Minibinder variants against a four helix bundle protein from Bacillales

Target, a four helix bundle protein from Bacillales: MKEFQVRDFRKLLVYQKAMEWYGEISDIVKKLPWEEKDGIGKQIRRSSSSVSANLAEGNGQYYKQKDISFINNALGSAAETQMWLDALLQGGYIDQATHANLDEKAIEIRKMLVAMMKKIKNEIEEKKNIA

Starting binder: PLRISAEMSSKQRAFFQVKMSAALKESNELPDDEDQGLSDDEEMEKIFEMFRKVLADTREFMKKLLEAAQQ

Predicted structure:
């Protein structure tokens, strides 16, 4: 059986974790007062969904340089989401336990993204050494 | 008045974006371990620490904004 050259991003563990994390965040936004849904709620939905969106676009690429750009975008979006989680805690919309749970998941996602970036950079360096 | 106004959240995001953009550029420009003597584990930890510092500084920035608003 012949595999196509593009891997299925749904099999990426980091993508699965990012989608689960997004779902938990979306549930929190649904419970926000209307004033916050259009403010912080809109921002945290955007930043958290951008993590998985960038993973999907980067994983479908046939060139490794573009993969690094999408991973950088995902890293920035994950960190921005942590900033919005801090804001939700400061505003009293989530408790410390909820914040810690989601923040730890963000840190895990960021660690996976950094590891992916390093692996891609190493593969690019190996190609140059052969050529 | 414990609310985080739209103005405060905008300032928080602006502060964060400036700092995070700089950290991302620096992390992309880290030399490989042969050039600087850094192992892969040390390079990853340095990147992680840069992001942690941006978030901590942003939290401190917001604390100062909230304290000022209470006075």
């Amino acid at each position: 059986m012949k595999e196509f050259q593009v891997r299925d991003f749904r099999k990426l563990l980091v993508y699965q974790k990012a989608m689960e994390w997004y779902g938990e965040i979306s549930d929190i936004v649904k419970k926000l007062p209307w004033e916050e849904k259009d403010g912080i709620g809109k921002q945290i939905r955007r930043s958290s969904s951008s993590v998985s969106a960038n993973l999907a676009e980067g994983n479908g690429q046939y060139y490794k340089q573009k993969d690094i750009s999408f991973i950088n975008n995902a890293l920035g979006s994950a960190a921005e989401t942590q900033m919005w989680l801090d804001a939700l805690l400061q505003g009293g919309y989530i408790d410390q336990a909820t914040h810690a749970n989601l923040d730890e998941k963000a840190i895990e996602i960021r660690k996976m993204l950094v590891a992916m970036m390093k692996k891609i950079k190493n593969e690019i360096e190996e190609k140059k050494n052969i050529a | 008045p414990l609310r985080i106004s739209a103005e405060m959240s905008s300032k928080q995001r602006a502060f964060f974006q400036v700092k995070m953009s700089a950290a991302l550029k620096e992390s992309n420009e880290l030399p490989d371990d042969e050039d600087q003597g850094l192992s892969d584990d040390e390079e990853m930890e340095k990147i992680f620490e840069m992001f942690r510092k941006v978030l901590a500084d942003t939290r401190e920035f917001m604390k100062k904004l909230l304290e000022a608003a209470q006075q």

Every structure and every shift in binding described here is a prediction, not a measurement.

1. F48->D gives a much higher predicted affinity than the starting binder. In the binder's second helix, F48 lies against the target's I107, R110 and K111. Aspartate gives up I107, stays against K111 and forms a salt bridge with R110, which suggests that this basic patch is better served by an opposite charge than by an aromatic ring. Among other shifts, binder N28 gains a hydrogen bond to target K121. This design becomes the parent, the basis for further changes and comparisons.

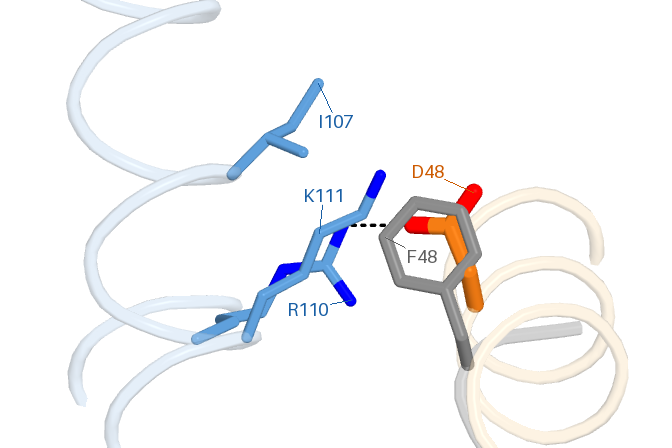
F48->D beside target I107, R110 and K111, with the old side chain in gray, the new one in orange and target residues in blue. The close-ups each come from a single predicted structure, whose polar contacts are dashed; the discussion ignores those that don't recur across predictions.

2. With L2->M + D40->Q, predicted affinity is about the same, and the parent stays. In the binder's N-terminal loop, methionine keeps the backbone hydrogen bond to target G91 but loses the one to Y93. In the second helix, glutamine still rests against target K118, without aspartate's salt bridge. That bridge appears dispensable, perhaps because binder E43 can pair with the same lysine.

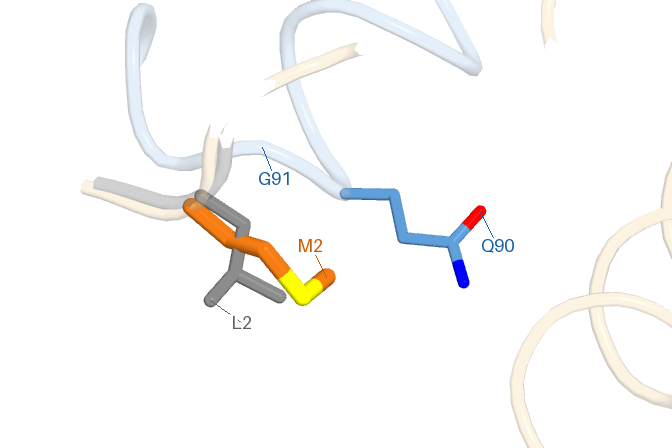
L2->M, shown with target Q90 and G91.

3. N28->T + R59->H lowers predicted affinity and is not kept. In the first helix, threonine loses asparagine's hydrogen bond to target N72, though it meets M117 and has a backbone hydrogen bond to K121. In the second helix, arginine's salt bridge with target D86 and backbone hydrogen bond with Q90 give way to a histidine that only grazes Q90. Histidine is shorter and mostly uncharged, so it is a poor partner for aspartate, but either change could account for the drop.

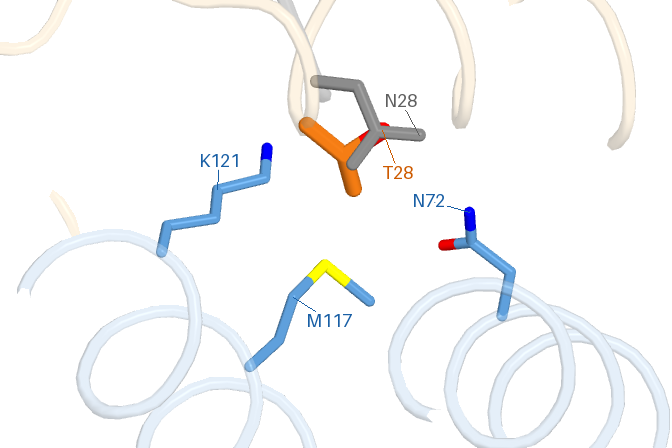
N28->T among target N72, M117 and K121.

4. Predicted affinity is much lower for R13->L + R59->T, so the parent stands. Leucine in the first helix remains against target E80 and W84 and removes a positive charge close to target R46, but cannot keep the salt bridge with E80. Threonine offers target D86 a hydrogen bond in place of a salt bridge. Losing charge pairing with these acids is a plausible cause, although the cost cannot be divided between the changes.

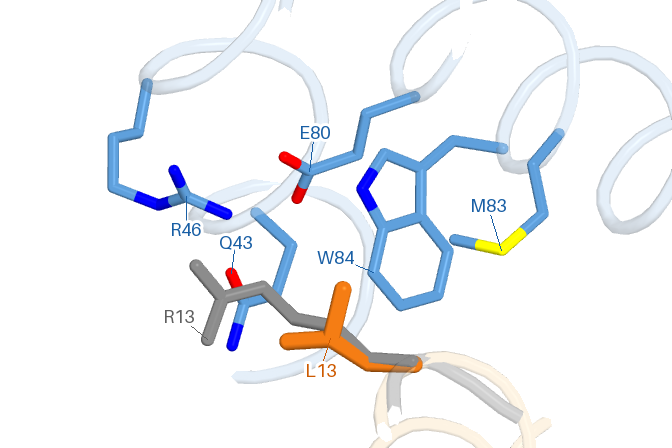
R13->L with target Q43, R46, E80, M83 and W84.

5. M62->E makes predicted affinity much lower and is dropped. Methionine in the second helix rests against target Q90, whereas glutamate only skims A87 and Q90. The binder's N-terminal loop also loosens: L2 loses its backbone hydrogen bond with target G91, and I4 its contacts with target E36 and Y93. The likely trouble is that a flexible nonpolar side chain is exchanged for a charge with no partner to offset the cost of shedding water.

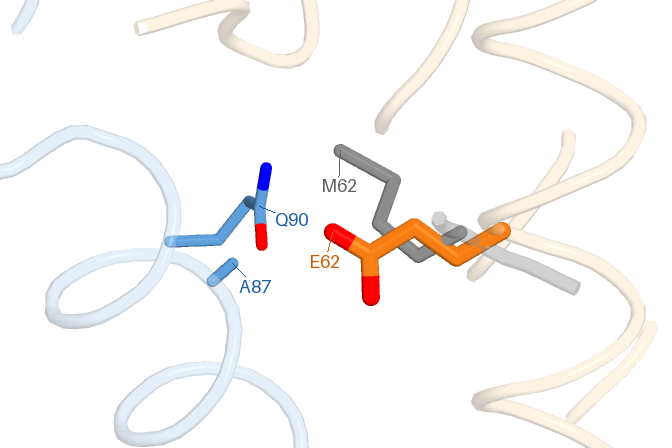
M62->E next to target A87 and Q90.

6. S27->V + P31->L has a much higher predicted affinity and becomes the parent. Neither original residue, both in the first helix, holds a lasting contact with the target. Valine just reaches target M117, while leucine settles against V114, M117, K118 and K121. Nearby, binder N28 gains contact with target M117 and binder D32 forms a salt bridge with target K121, though the N-terminal loop loses some contacts. Leucine suits these nonpolar side chains and lysine stems, and removing proline may steady the helix. The contacts point toward position 31, but neither change is made alone.

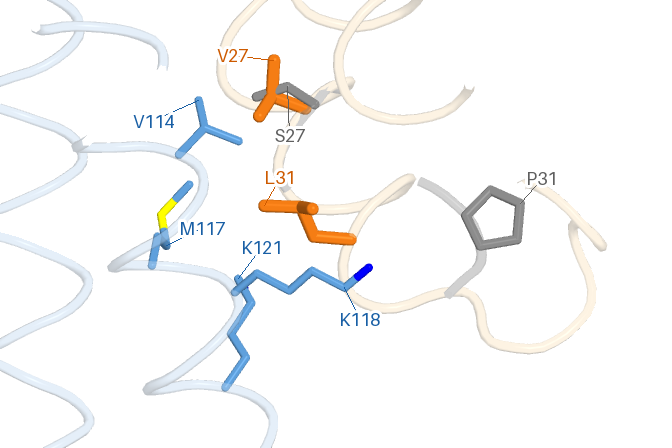
P31->L and S27->V with target V114, M117, K118 and K121, the old binder superimposed on the new pose.

7. L31->I leaves predicted affinity essentially unchanged, and leucine is retained. Isoleucine, which branches closer to the backbone, keeps contact with target K118 and K121 but not with V114 or M117. Leucine's full reach therefore seems unnecessary, at least when a similar nonpolar side chain still lies along the lysines.

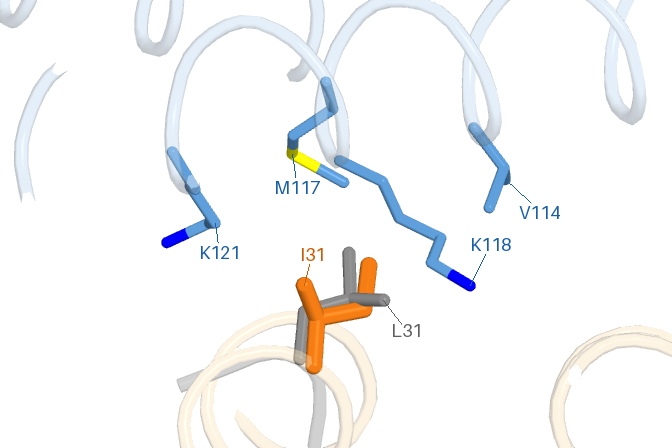
L31->I beside target V114, M117, K118 and K121.

8. For V27->I, predicted affinity is level with the parent, which keeps valine. Both side chains make only glancing contact with target M117. The extra carbon finds nothing new to cover, as might be expected at the margin of an interface.

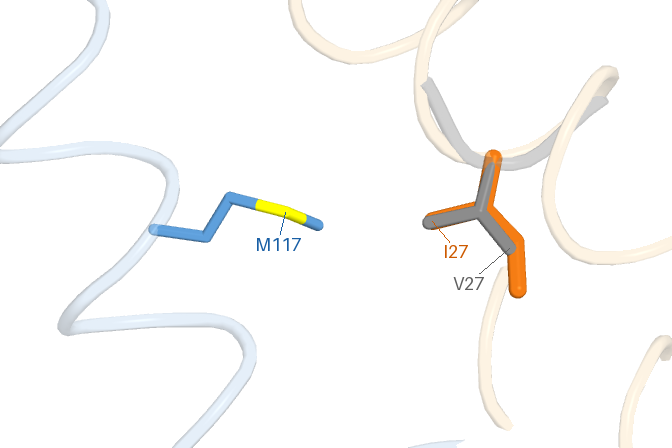
V27->I near target M117.

9. L55->Y brings no clear change in predicted affinity and is not carried forward. Leucine in the second helix sits against target Q82 and M83. Tyrosine keeps M83, reaches A79, and hydrogen bonds to Q82 and the backbone of A79. Elsewhere, contacts with target Q43 and W84 are gained, while others go, including the bond from binder N28 to target N72. The gains and losses may cancel, and new hydrogen bonds often add little because they replace bonds to water.

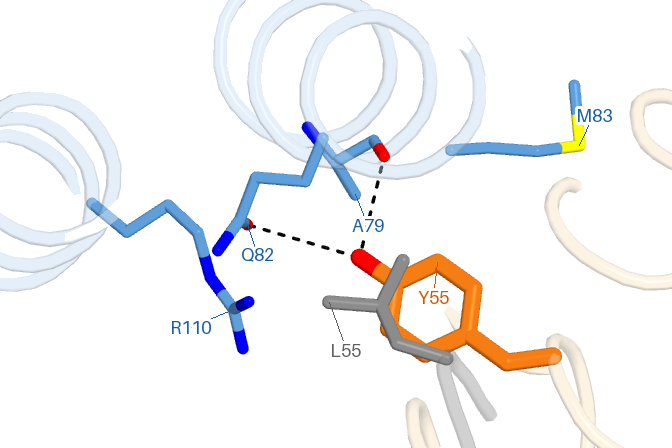
L55->Y with target A79, Q82, M83 and R110.

10. Predicted affinity holds steady with L2->N, so the parent is unchanged. Its leucine only brushes target G91. Asparagine restores the hydrogen bond between the two backbones there, and binder I4 regains its backbone bond to target E36. Such bonds need no particular side chain, and in this loop they appear to be worth little.

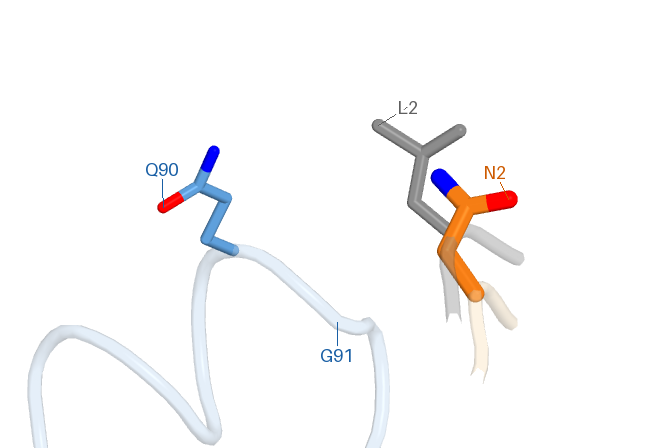
L2->N alongside target Q90 and G91.

11. L66->F is about equal to the parent in predicted affinity and is set aside. Near the end of the second helix, either residue leans on target Q90, and the larger ring finds no additional partner. The backbone bonds from the binder's loop to target G91 and E36 return here too, again without evident benefit.

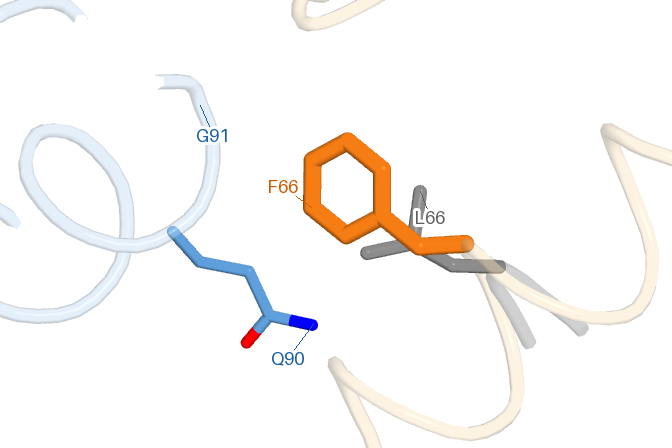
L66->F, shown with target Q90 and G91.

12. L2->Y + F51->R sends predicted affinity much lower, and neither change is kept. In the parent, L2 lightly touches target G91, while F51 in the second helix lies against target L75, A79 and R110. The variant cannot be placed reliably on the target, so its contacts are unknown. Arginine would put a positive charge on a largely nonpolar patch beside target R110. Since position 2 tolerates methionine and asparagine, F51->R is the likelier cause, though it is not isolated.

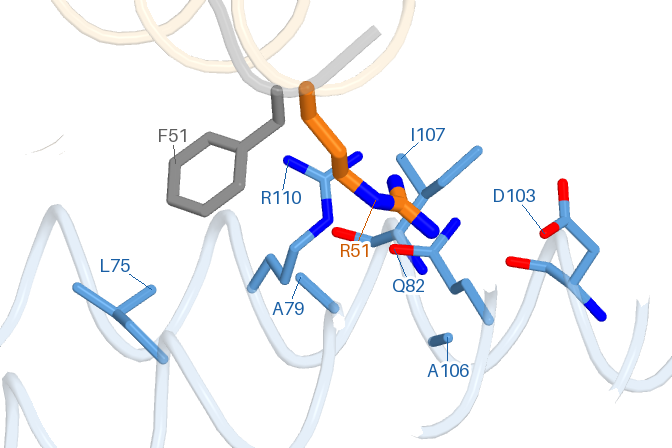
F51->R with the variant overlaid on the parent's pose, near target residues including L75, A79 and R110.

13. With S9->I, predicted affinity is higher, and this design becomes the parent. Serine, early in the first helix, contacts only target W84. Isoleucine keeps that contact and extends to G39, I40 and Q43, probably filling a mostly nonpolar recess that small, polar serine leaves open. In the binder's loop, L2 regains backbone bonds to target G91 and Y93, while I4 moves off target A87.

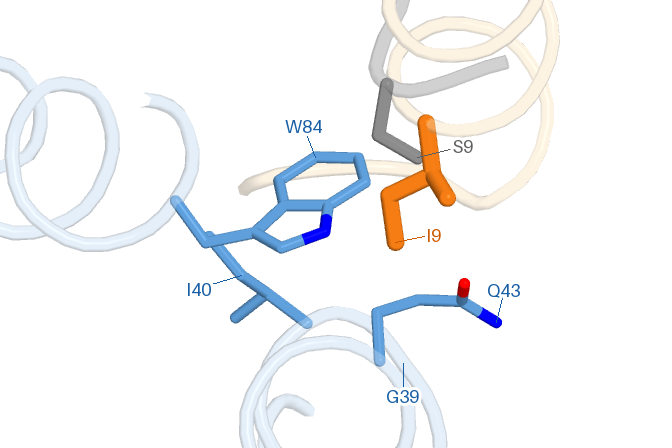
S9->I among target G39, I40, Q43 and W84.

14. D32->E + M44->R makes no appreciable difference to predicted affinity and is not adopted. At the end of the first helix, glutamate preserves aspartate's salt bridge with target K121. In the second helix, arginine gives up methionine's contacts with target K111 and V114 and forms no lasting ones. Either acid seems to serve at position 32, and the methionine looks expendable, unless the two changes offset each other.

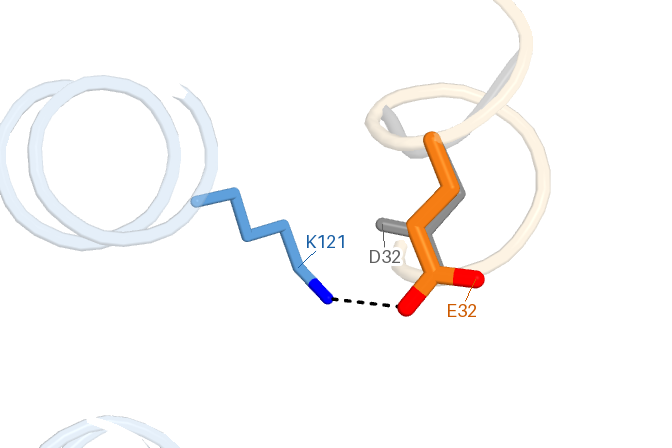
D32->E next to target K121.

15. After Q36->H, predicted affinity is much as before, and the parent remains. The position lies in the loop joining the binder's helices, where neither glutamine nor histidine engages the target consistently, so there is probably little to gain or lose by this exchange.

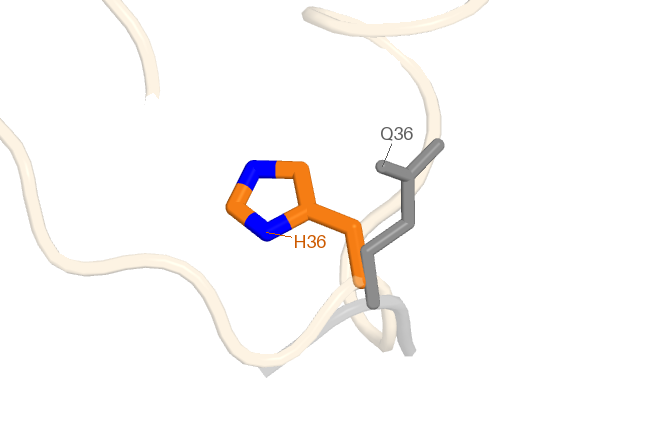
Q36->H, with no target residue close enough to be drawn.

16. V27->L yields a predicted affinity similar to the parent's, so valine stays. Leucine rests more fully against target M117, but binder N28 loses its own contact with that methionine. One contact may simply replace the other, and valine, isoleucine and leucine all appear acceptable here.

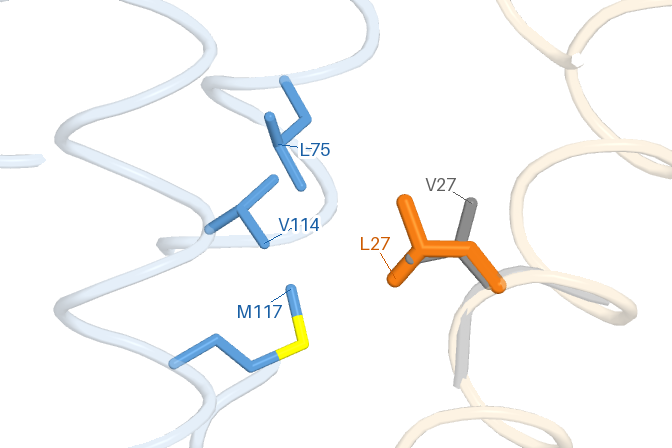
V27->L with target L75, V114 and M117.

17. Predicted affinity is neither clearly higher nor lower with K63->S, which is not kept. Lysine and serine at this second-helix position both make only marginal contact with target Q90, suggesting that the lysine's length and charge contribute little.

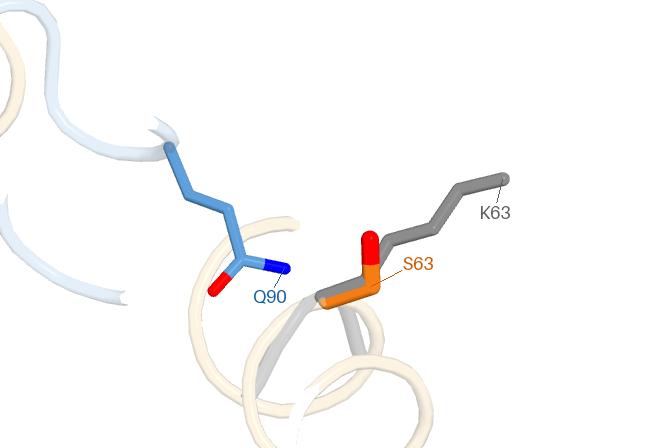
K63->S near target Q90.

The best design overall is design 13, which carries S9->I + S27->V + P31->L + F48->D and has a much higher predicted affinity than the starting binder. Its interface is modelled with confidence.

Final binder: PLRISAEMISKQRAFFQVKMSAALKEVNELLDDEDQGLSDDEEMEKIDEMFRKVLADTREFMKKLLEAAQQ

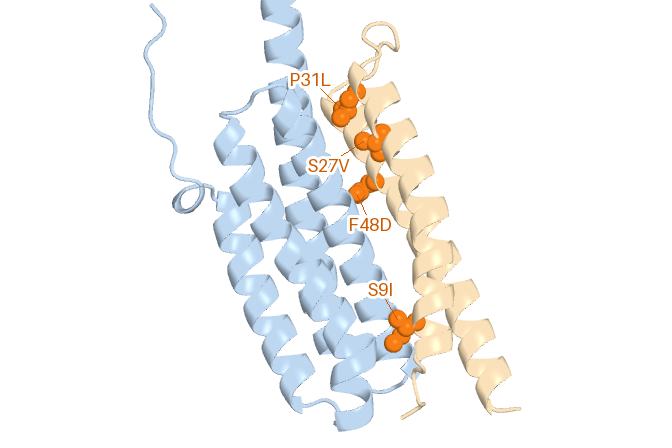
The whole final complex, with the target in pale blue, the binder in pale orange and the side chains that differ from the start as orange spheres.

The predictions favor a binder whose two helices cover the target's nonpolar surface and meet the charges around it with opposite ones. The clearest preferences, each from a single change, are aspartate at binder position 48 facing target R110, isoleucine at 9 against target I40 and W84, and methionine over glutamate at 62 beside target A87 and Q90. Aliphatic residues at binder positions 27 and 31 are favored as a pair, with leucine or isoleucine at 31 lying along target K118 and K121.

Paired changes suggest, less firmly, keeping binder F51 on target L75 and A79, binder R13 and R59 opposite target E80 and D86, and binder N28 within hydrogen-bonding reach of target N72. Binder F16 also covers target A79, E80 and M83 in the model, but is never varied.

The predictions argue against putting an unpaired charge at position 62, probably also at 51, and against removing the arginines that meet the target's acids. Modest changes at binder positions 2, 36, 63 and 66, or extra hydrogen bonds from 55, leave predicted affinity about where it is.